User: My target is a molybdate transport system regulatory protein from Hyphomicrobiales, possibly a single domain. The site spans helices and nearby loops.

Target sequence: MTPRVTIRIDFSSQQQLGHGKIKLLEMIDTHGSISSAARALGMSYRRAWLLMDEVNSMFEMSVLETQLGGKGGGHARVTEFGHKLIGLYREMERDTSRRFADEITDLAAKLRPLPVESE

Starting 70-residue minibinder: MRFKEIDYFKLETDAGLYEIFAAYDKIKGKYIVLIAFYNEDEDKEDMYEYDEDEESFEEIVERLIEEFEQ

Advisor: All structures and outcomes here are computed, not measured. Each round makes substitutions in the best binder so far, the reference, which only an improvement replaces.

User: Sort phenylalanine 3 to tyrosine plus glutamate 19 to arginine: stronger, weaker or unchanged?

Advisor: Predicted much weaker, with no reliable pose. Binder Phe3 originally rests against target Trp49 and Asp53, while binder Glu19 hydrogen-bonds to target Tyr45's backbone. Arginine cannot accept that bond, a possible cause.

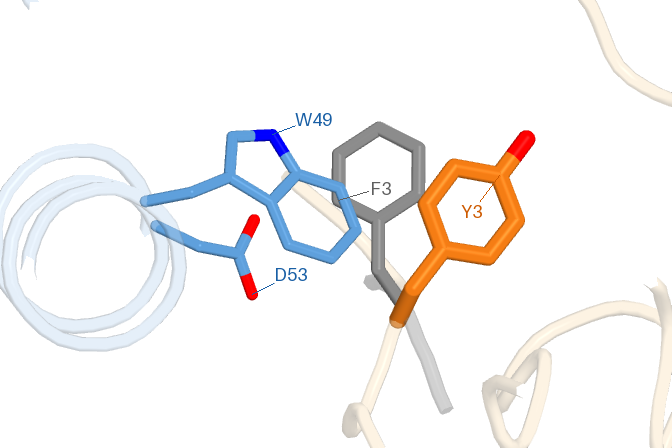
Phenylalanine 3 to tyrosine beside target Trp49 and Asp53, with the old side chain gray, the new orange and the target blue. Throughout, dashed lines are the polar contacts of just the one model drawn; the text goes by what most predictions agree on, which may be fewer bonds.

User: Should I prioritize glutamate 5 to aspartate, glutamate 19 to glutamine, phenylalanine 21 to tryptophan and alanine 36 to proline?

Advisor: No, predicted binding falls sharply, and placement is uncertain. Shortening binder Glu5 may strain its salt bridge to target Arg46, and proline may disrupt the third strand.

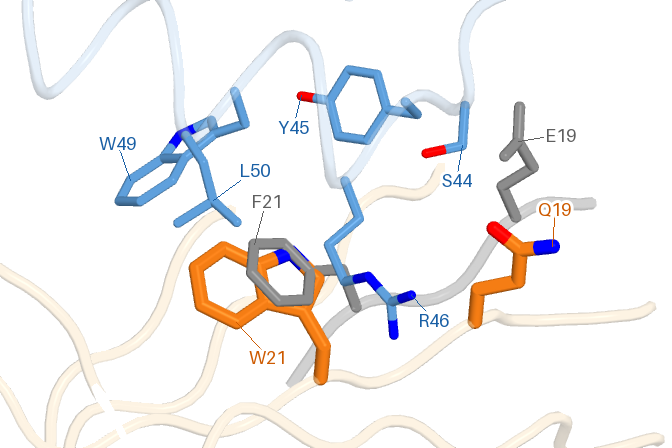
Phenylalanine 21 to tryptophan and glutamate 19 to glutamine near target Tyr45, Arg46 and Trp49.

User: Is phenylalanine 21 to valine bad news?

Advisor: No, predicted binding is about level. Valine keeps touching target Arg46 but loses Trp49 and Leu50, suggesting the ring is dispensable.

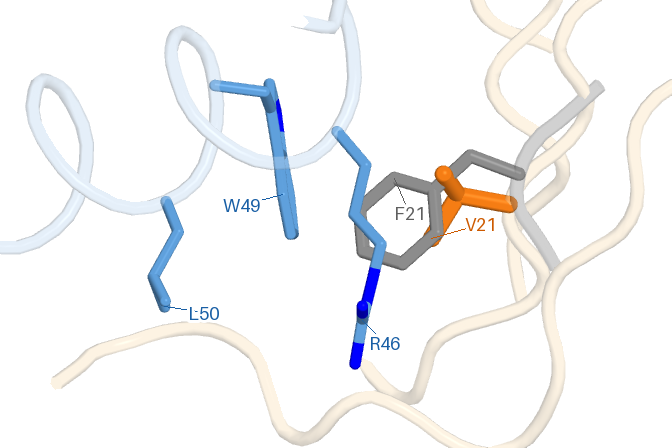
Phenylalanine 21 to valine beside target Arg46, Trp49 and Leu50.

User: Stronger or weaker with glutamate 5 to tryptophan, phenylalanine 21 to tyrosine, leucine 34 to methionine and aspartate 46 to glutamate?

Advisor: Far weaker in the prediction, without a dependable pose. Tryptophan cannot keep the salt bridge to target Arg46, and packing around target Trp49 may suffer too.

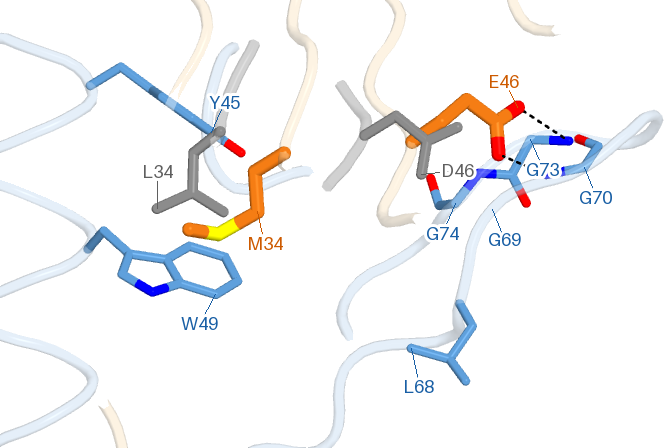
Aspartate 46 to glutamate and leucine 34 to methionine near target Tyr45, Trp49 and Gly69.

User: How do arginine 2 to methionine and lysine 44 to glutamate alter recognition?

Advisor: Predicted recognition worsens, leaving placement uncertain. Binder Arg2 bonds to target Asp53 through its own backbone, and binder Lys44 only grazes target Ser35, so these contacts explain little.

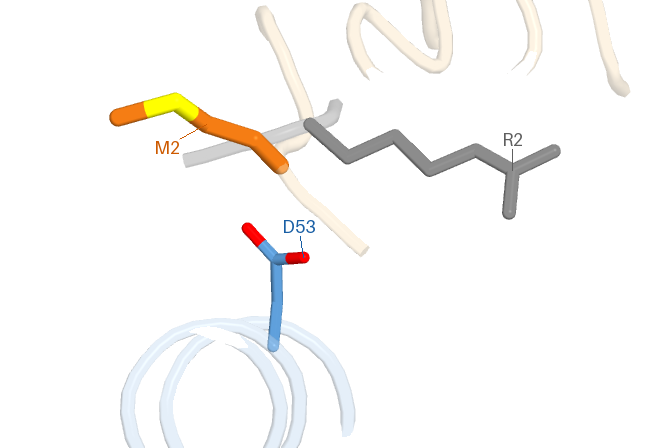
Arginine 2 to methionine beside target Asp53.

User: Where would you sort alanine 36 to tyrosine with tyrosine 48 to methionine?

Advisor: Under weaker predicted binding, with no trustworthy pose. Binder Ala36 sits against target Tyr45, where a ring may not fit. Binder Tyr48 has no lasting target contact.

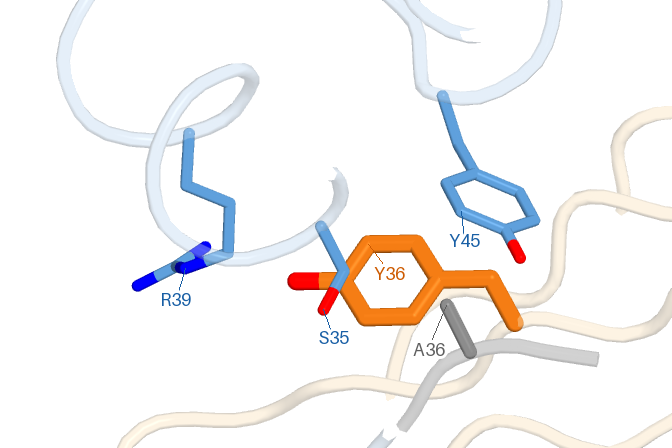
Alanine 36 to tyrosine near target Ser35, Arg39 and Tyr45.

User: Is it worth making tyrosine 8 to tryptophan, glutamate 19 to asparagine, alanine 36 to valine and tyrosine 38 to leucine?

Advisor: No, expected binding drops steeply, and no clear pose emerges. The original residues cover target Arg46, Tyr45 and Arg39, so several contacts may fail together.

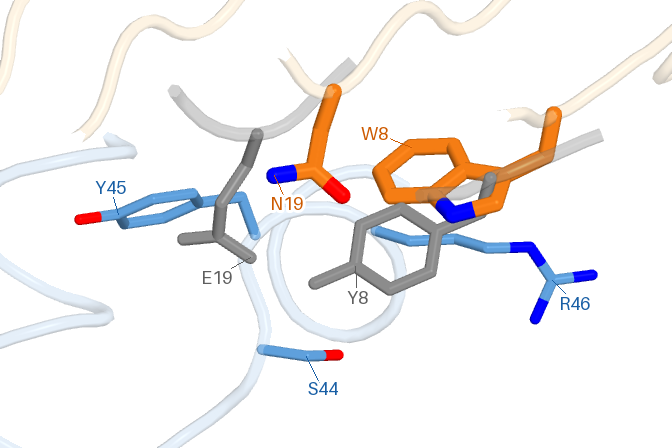
Tyrosine 8 to tryptophan and glutamate 19 to asparagine near target Ser44, Tyr45 and Arg46.

User: Does glutamate 45 to lysine hurt?

Advisor: Yes, predicted binding suffers and the pose becomes doubtful. Binder Glu45, on the fourth strand, hydrogen-bonds to target Tyr45 and the backbone of target Ile34 and Ser35. Backbone amides suit a carboxylate, which lysine probably cannot replace.

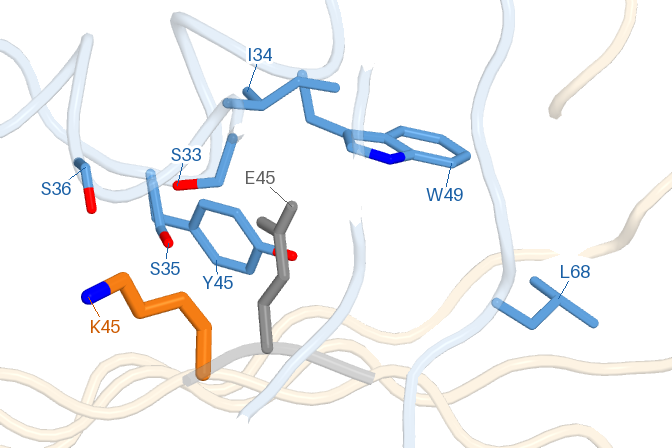
Glutamate 45 to lysine near target Ile34, Ser35 and Tyr45.

User: Is the binder stronger or weaker with glutamate 19 to tyrosine, isoleucine 35 to valine, tyrosine 38 to leucine and glutamate 45 to lysine?

Advisor: Much weaker as modelled, with no settled placement. Both glutamates that grip the target's backbone disappear, plausibly compounding the damage, though the other substitutions may contribute.

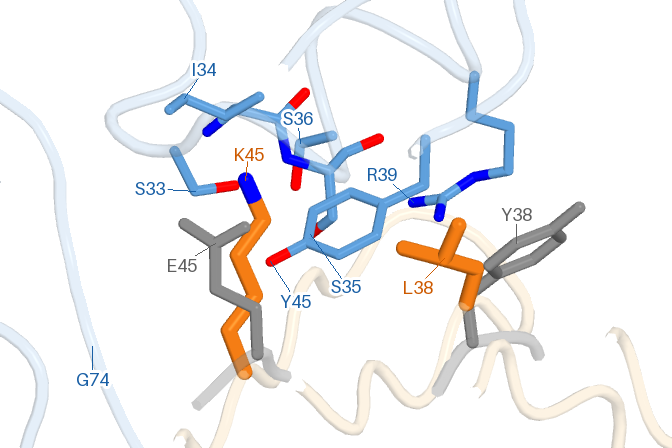
Glutamate 45 to lysine and tyrosine 38 to leucine, overlaid on the reference pose near target Ser35, Arg39 and Tyr45.

User: What happens to recognition with phenylalanine 3 to threonine and glutamate 19 to aspartate?

Advisor: It is predicted to stay similar. Binder Thr3 keeps touching target Trp49 and adds a hydrogen bond to target Asp53, although binder Arg2 loses its own. Binder Asp19 still meets target Tyr45, without the backbone bond, so that bond seems dispensable here.

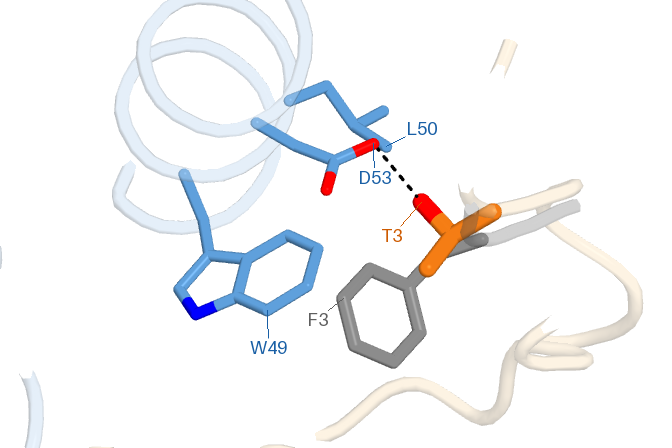
Phenylalanine 3 to threonine beside target Trp49, Leu50 and Asp53.

User: Classify glutamate 19 to histidine: stronger, weaker or unchanged?

Advisor: Predicted weaker, with an unreliable pose. Since the aspartate variant holds up, negative charge near the backbone of target Tyr45 may matter more than one particular bond.

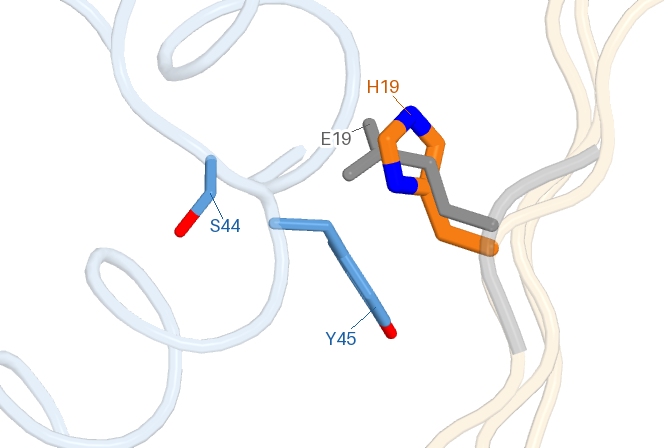
Glutamate 19 to histidine beside target Ser44 and Tyr45.

User: Would you prioritize arginine 2 to alanine, leucine 34 to threonine, alanine 36 to isoleucine and phenylalanine 68 to valine?

Advisor: No, computed binding falls heavily, without a credible pose. Binder Leu34 and Ala36 both lie against target Tyr45, which isoleucine may crowd. Changing the binder's helix at 68 could also affect folding.

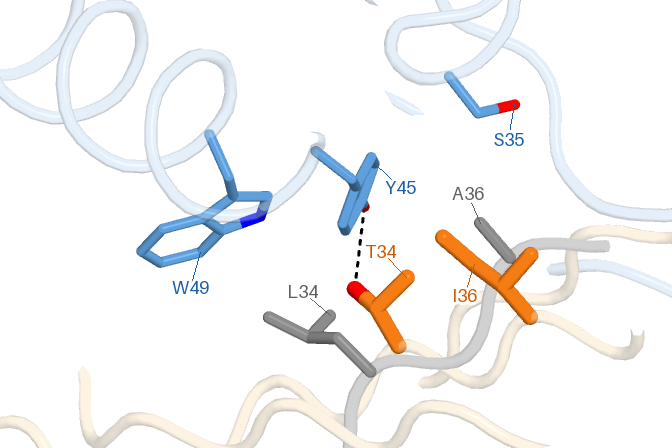
Leucine 34 to threonine and alanine 36 to isoleucine near target Tyr45 and Trp49.

User: Frankly, are tyrosine 8 to histidine and alanine 36 to valine bad news?

Advisor: Yes, predicted binding suffers greatly, and placement is unresolved. Histidine may lose binder Tyr8's packing against target Arg46, while valine again adds bulk beside target Tyr45.

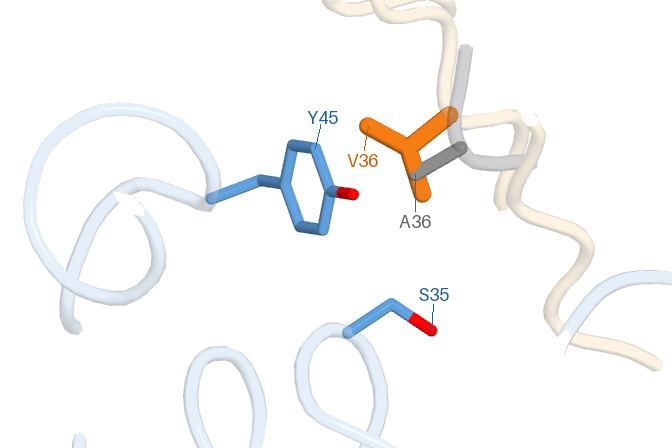
Alanine 36 to valine beside target Ser35 and Tyr45.

User: Is asparagine 39 to threonine stronger or weaker than the reference?

Advisor: Predicted stronger, so it becomes the reference. This loop position, previously without a stable contact, now hydrogen-bonds through its backbone to target Arg39. Binder Tyr38 gains packing and a hydrogen bond with target Ser35, while bonds from binder Asp43 to target Ser35 and binder Glu45 to target Ile34 disappear. Threonine may work by reshaping the loop.

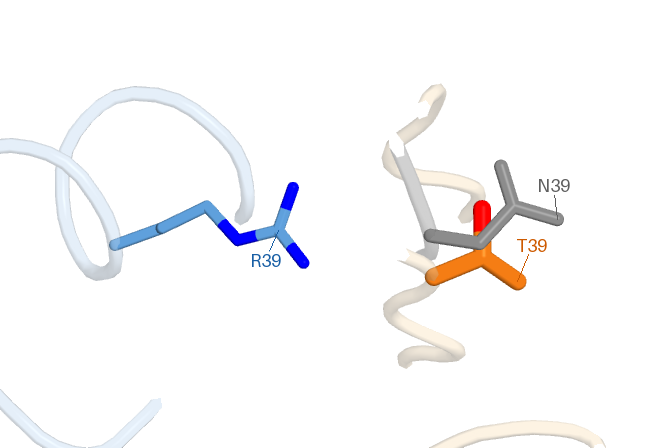
Asparagine 39 to threonine beside target Arg39.

User: How does recognition respond to phenylalanine 3 to methionine, leucine 34 to asparagine, aspartate 43 to glutamate and methionine 47 to isoleucine?

Advisor: It worsens in the prediction, although binder Ile47 gains contacts with target Trp49 and Gly69, and binder Glu43 keeps the salt bridge to target Arg39. Position 3 loses target Trp49, and polar asparagine now lies against that ring, perhaps outweighing those gains.

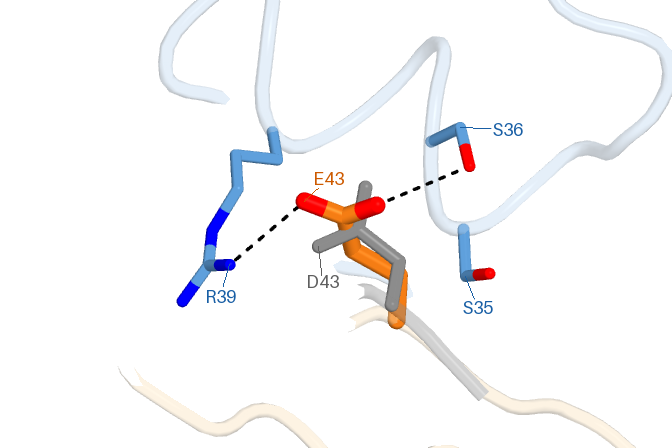
Aspartate 43 to glutamate near target Ser35, Ser36 and Arg39.

User: Which bin takes phenylalanine 3 to tyrosine with phenylalanine 21 to isoleucine?

Advisor: Stronger predicted binding, and both carry forward. Binder Tyr3 keeps phenylalanine's contacts. Binder Ile21 trades target Leu50 for Tyr45 while retaining Arg46, and binder Glu19 gains a bond to that arginine's backbone. The second strand may seat better, though neither substitution is tested alone. This also points toward Arg19 as the binder's problem in the first round.

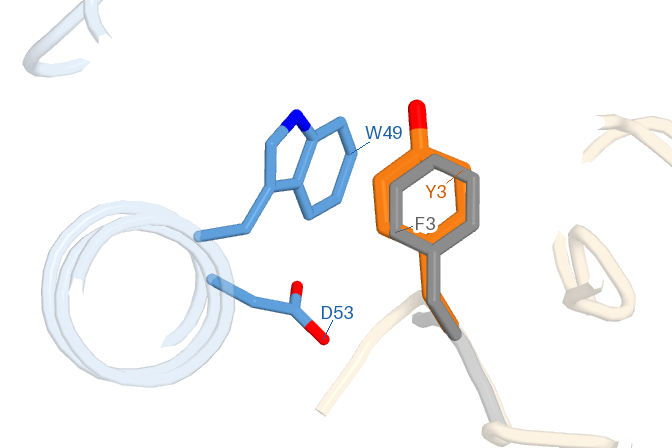
Phenylalanine 3 to tyrosine beside target Trp49 and Asp53.

User: Should I favor leucine 34 to alanine, aspartate 43 to alanine, lysine 44 to tyrosine and phenylalanine 68 to tryptophan?

Advisor: Yes, predicted binding rises, and all four join the reference. Binder Ala34 touches target Tyr45 as well as Trp49, which binder Ile32 now reaches too. Binder Ala43 meets target Ser35, surrendering a hydrogen bond to target Ser36 and the salt bridge to Arg39. Positions 44 and 68 still make little or no contact. Smaller side chains may allow a closer approach, but no substitution earns sole credit.

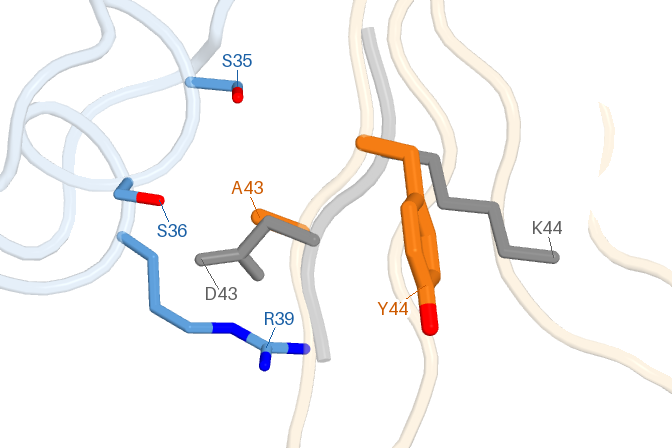
Aspartate 43 to alanine and lysine 44 to tyrosine near target Ser35, Ser36 and Arg39.

User: Is there any harm in glutamate 5 to isoleucine, alanine 36 to leucine, tyrosine 44 to aspartate and glutamate 45 to lysine?

Advisor: Yes, modelled binding is far poorer, with no convincing pose. Likely causes include losing the carboxylates facing target Arg46, Ile34 and Ser35, and crowding target Tyr45.

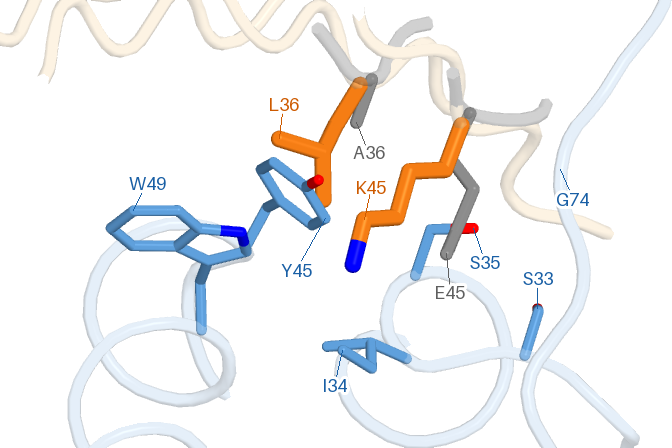
Glutamate 45 to lysine and alanine 36 to leucine, overlaid on the reference pose near target Ile34, Ser35 and Tyr45.

User: Does leucine 17 to aspartate make a stronger or weaker binder?

Advisor: Neither, it is predicted to be roughly on par, so the reference stays. Neither residue steadily touches the target from this second-strand position.

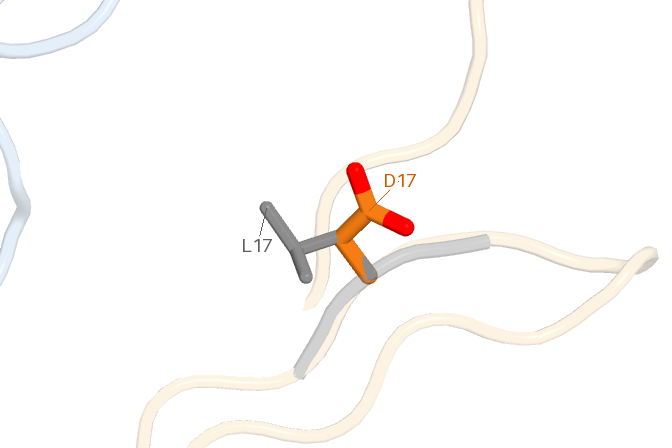
Leucine 17 to aspartate, with no target residue near enough to draw.

User: Which design is best overall?

Advisor: The one combining Tyr3, Ile21, Ala34, Thr39, Ala43, Tyr44 and Trp68. It is predicted to bind far better than the start, with a confidently modelled interface.

Final sequence: MRYKEIDYFKLETDAGLYEIIAAYDKIKGKYIVAIAFYTEDEAYEDMYEYDEDEESFEEIVERLIEEWEQ

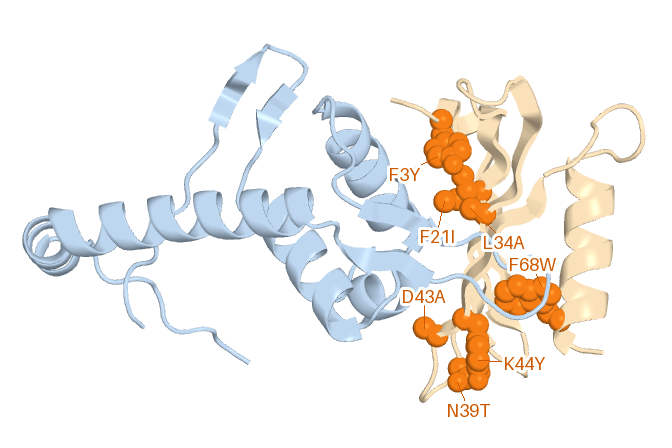
The final complex, target pale blue and binder pale orange, with side chains changed from the start as orange spheres.

User: What does this target want from a binder?

Advisor: The predictions favor acidic binder residues: Glu45 against the backbone of target Ile34 and Ser35, Glu19 against that of target Tyr45 and Arg46, and, less directly tested, Glu5 pairing with target Arg46.

Around target Tyr45 and Trp49, they favor compact nonpolar side chains, namely binder Ile21, Ala34 and Ala36. At the edges, binder Tyr3 covers target Trp49 and Asp53, while binder Tyr38 and the Thr39 loop hold target Ser35 and Arg39.

They argue against lysine at binder position 45 and losing the acid at 19. Enlarging binder Ala36 also looks risky: every such variant fares worse, although each carries other substitutions too.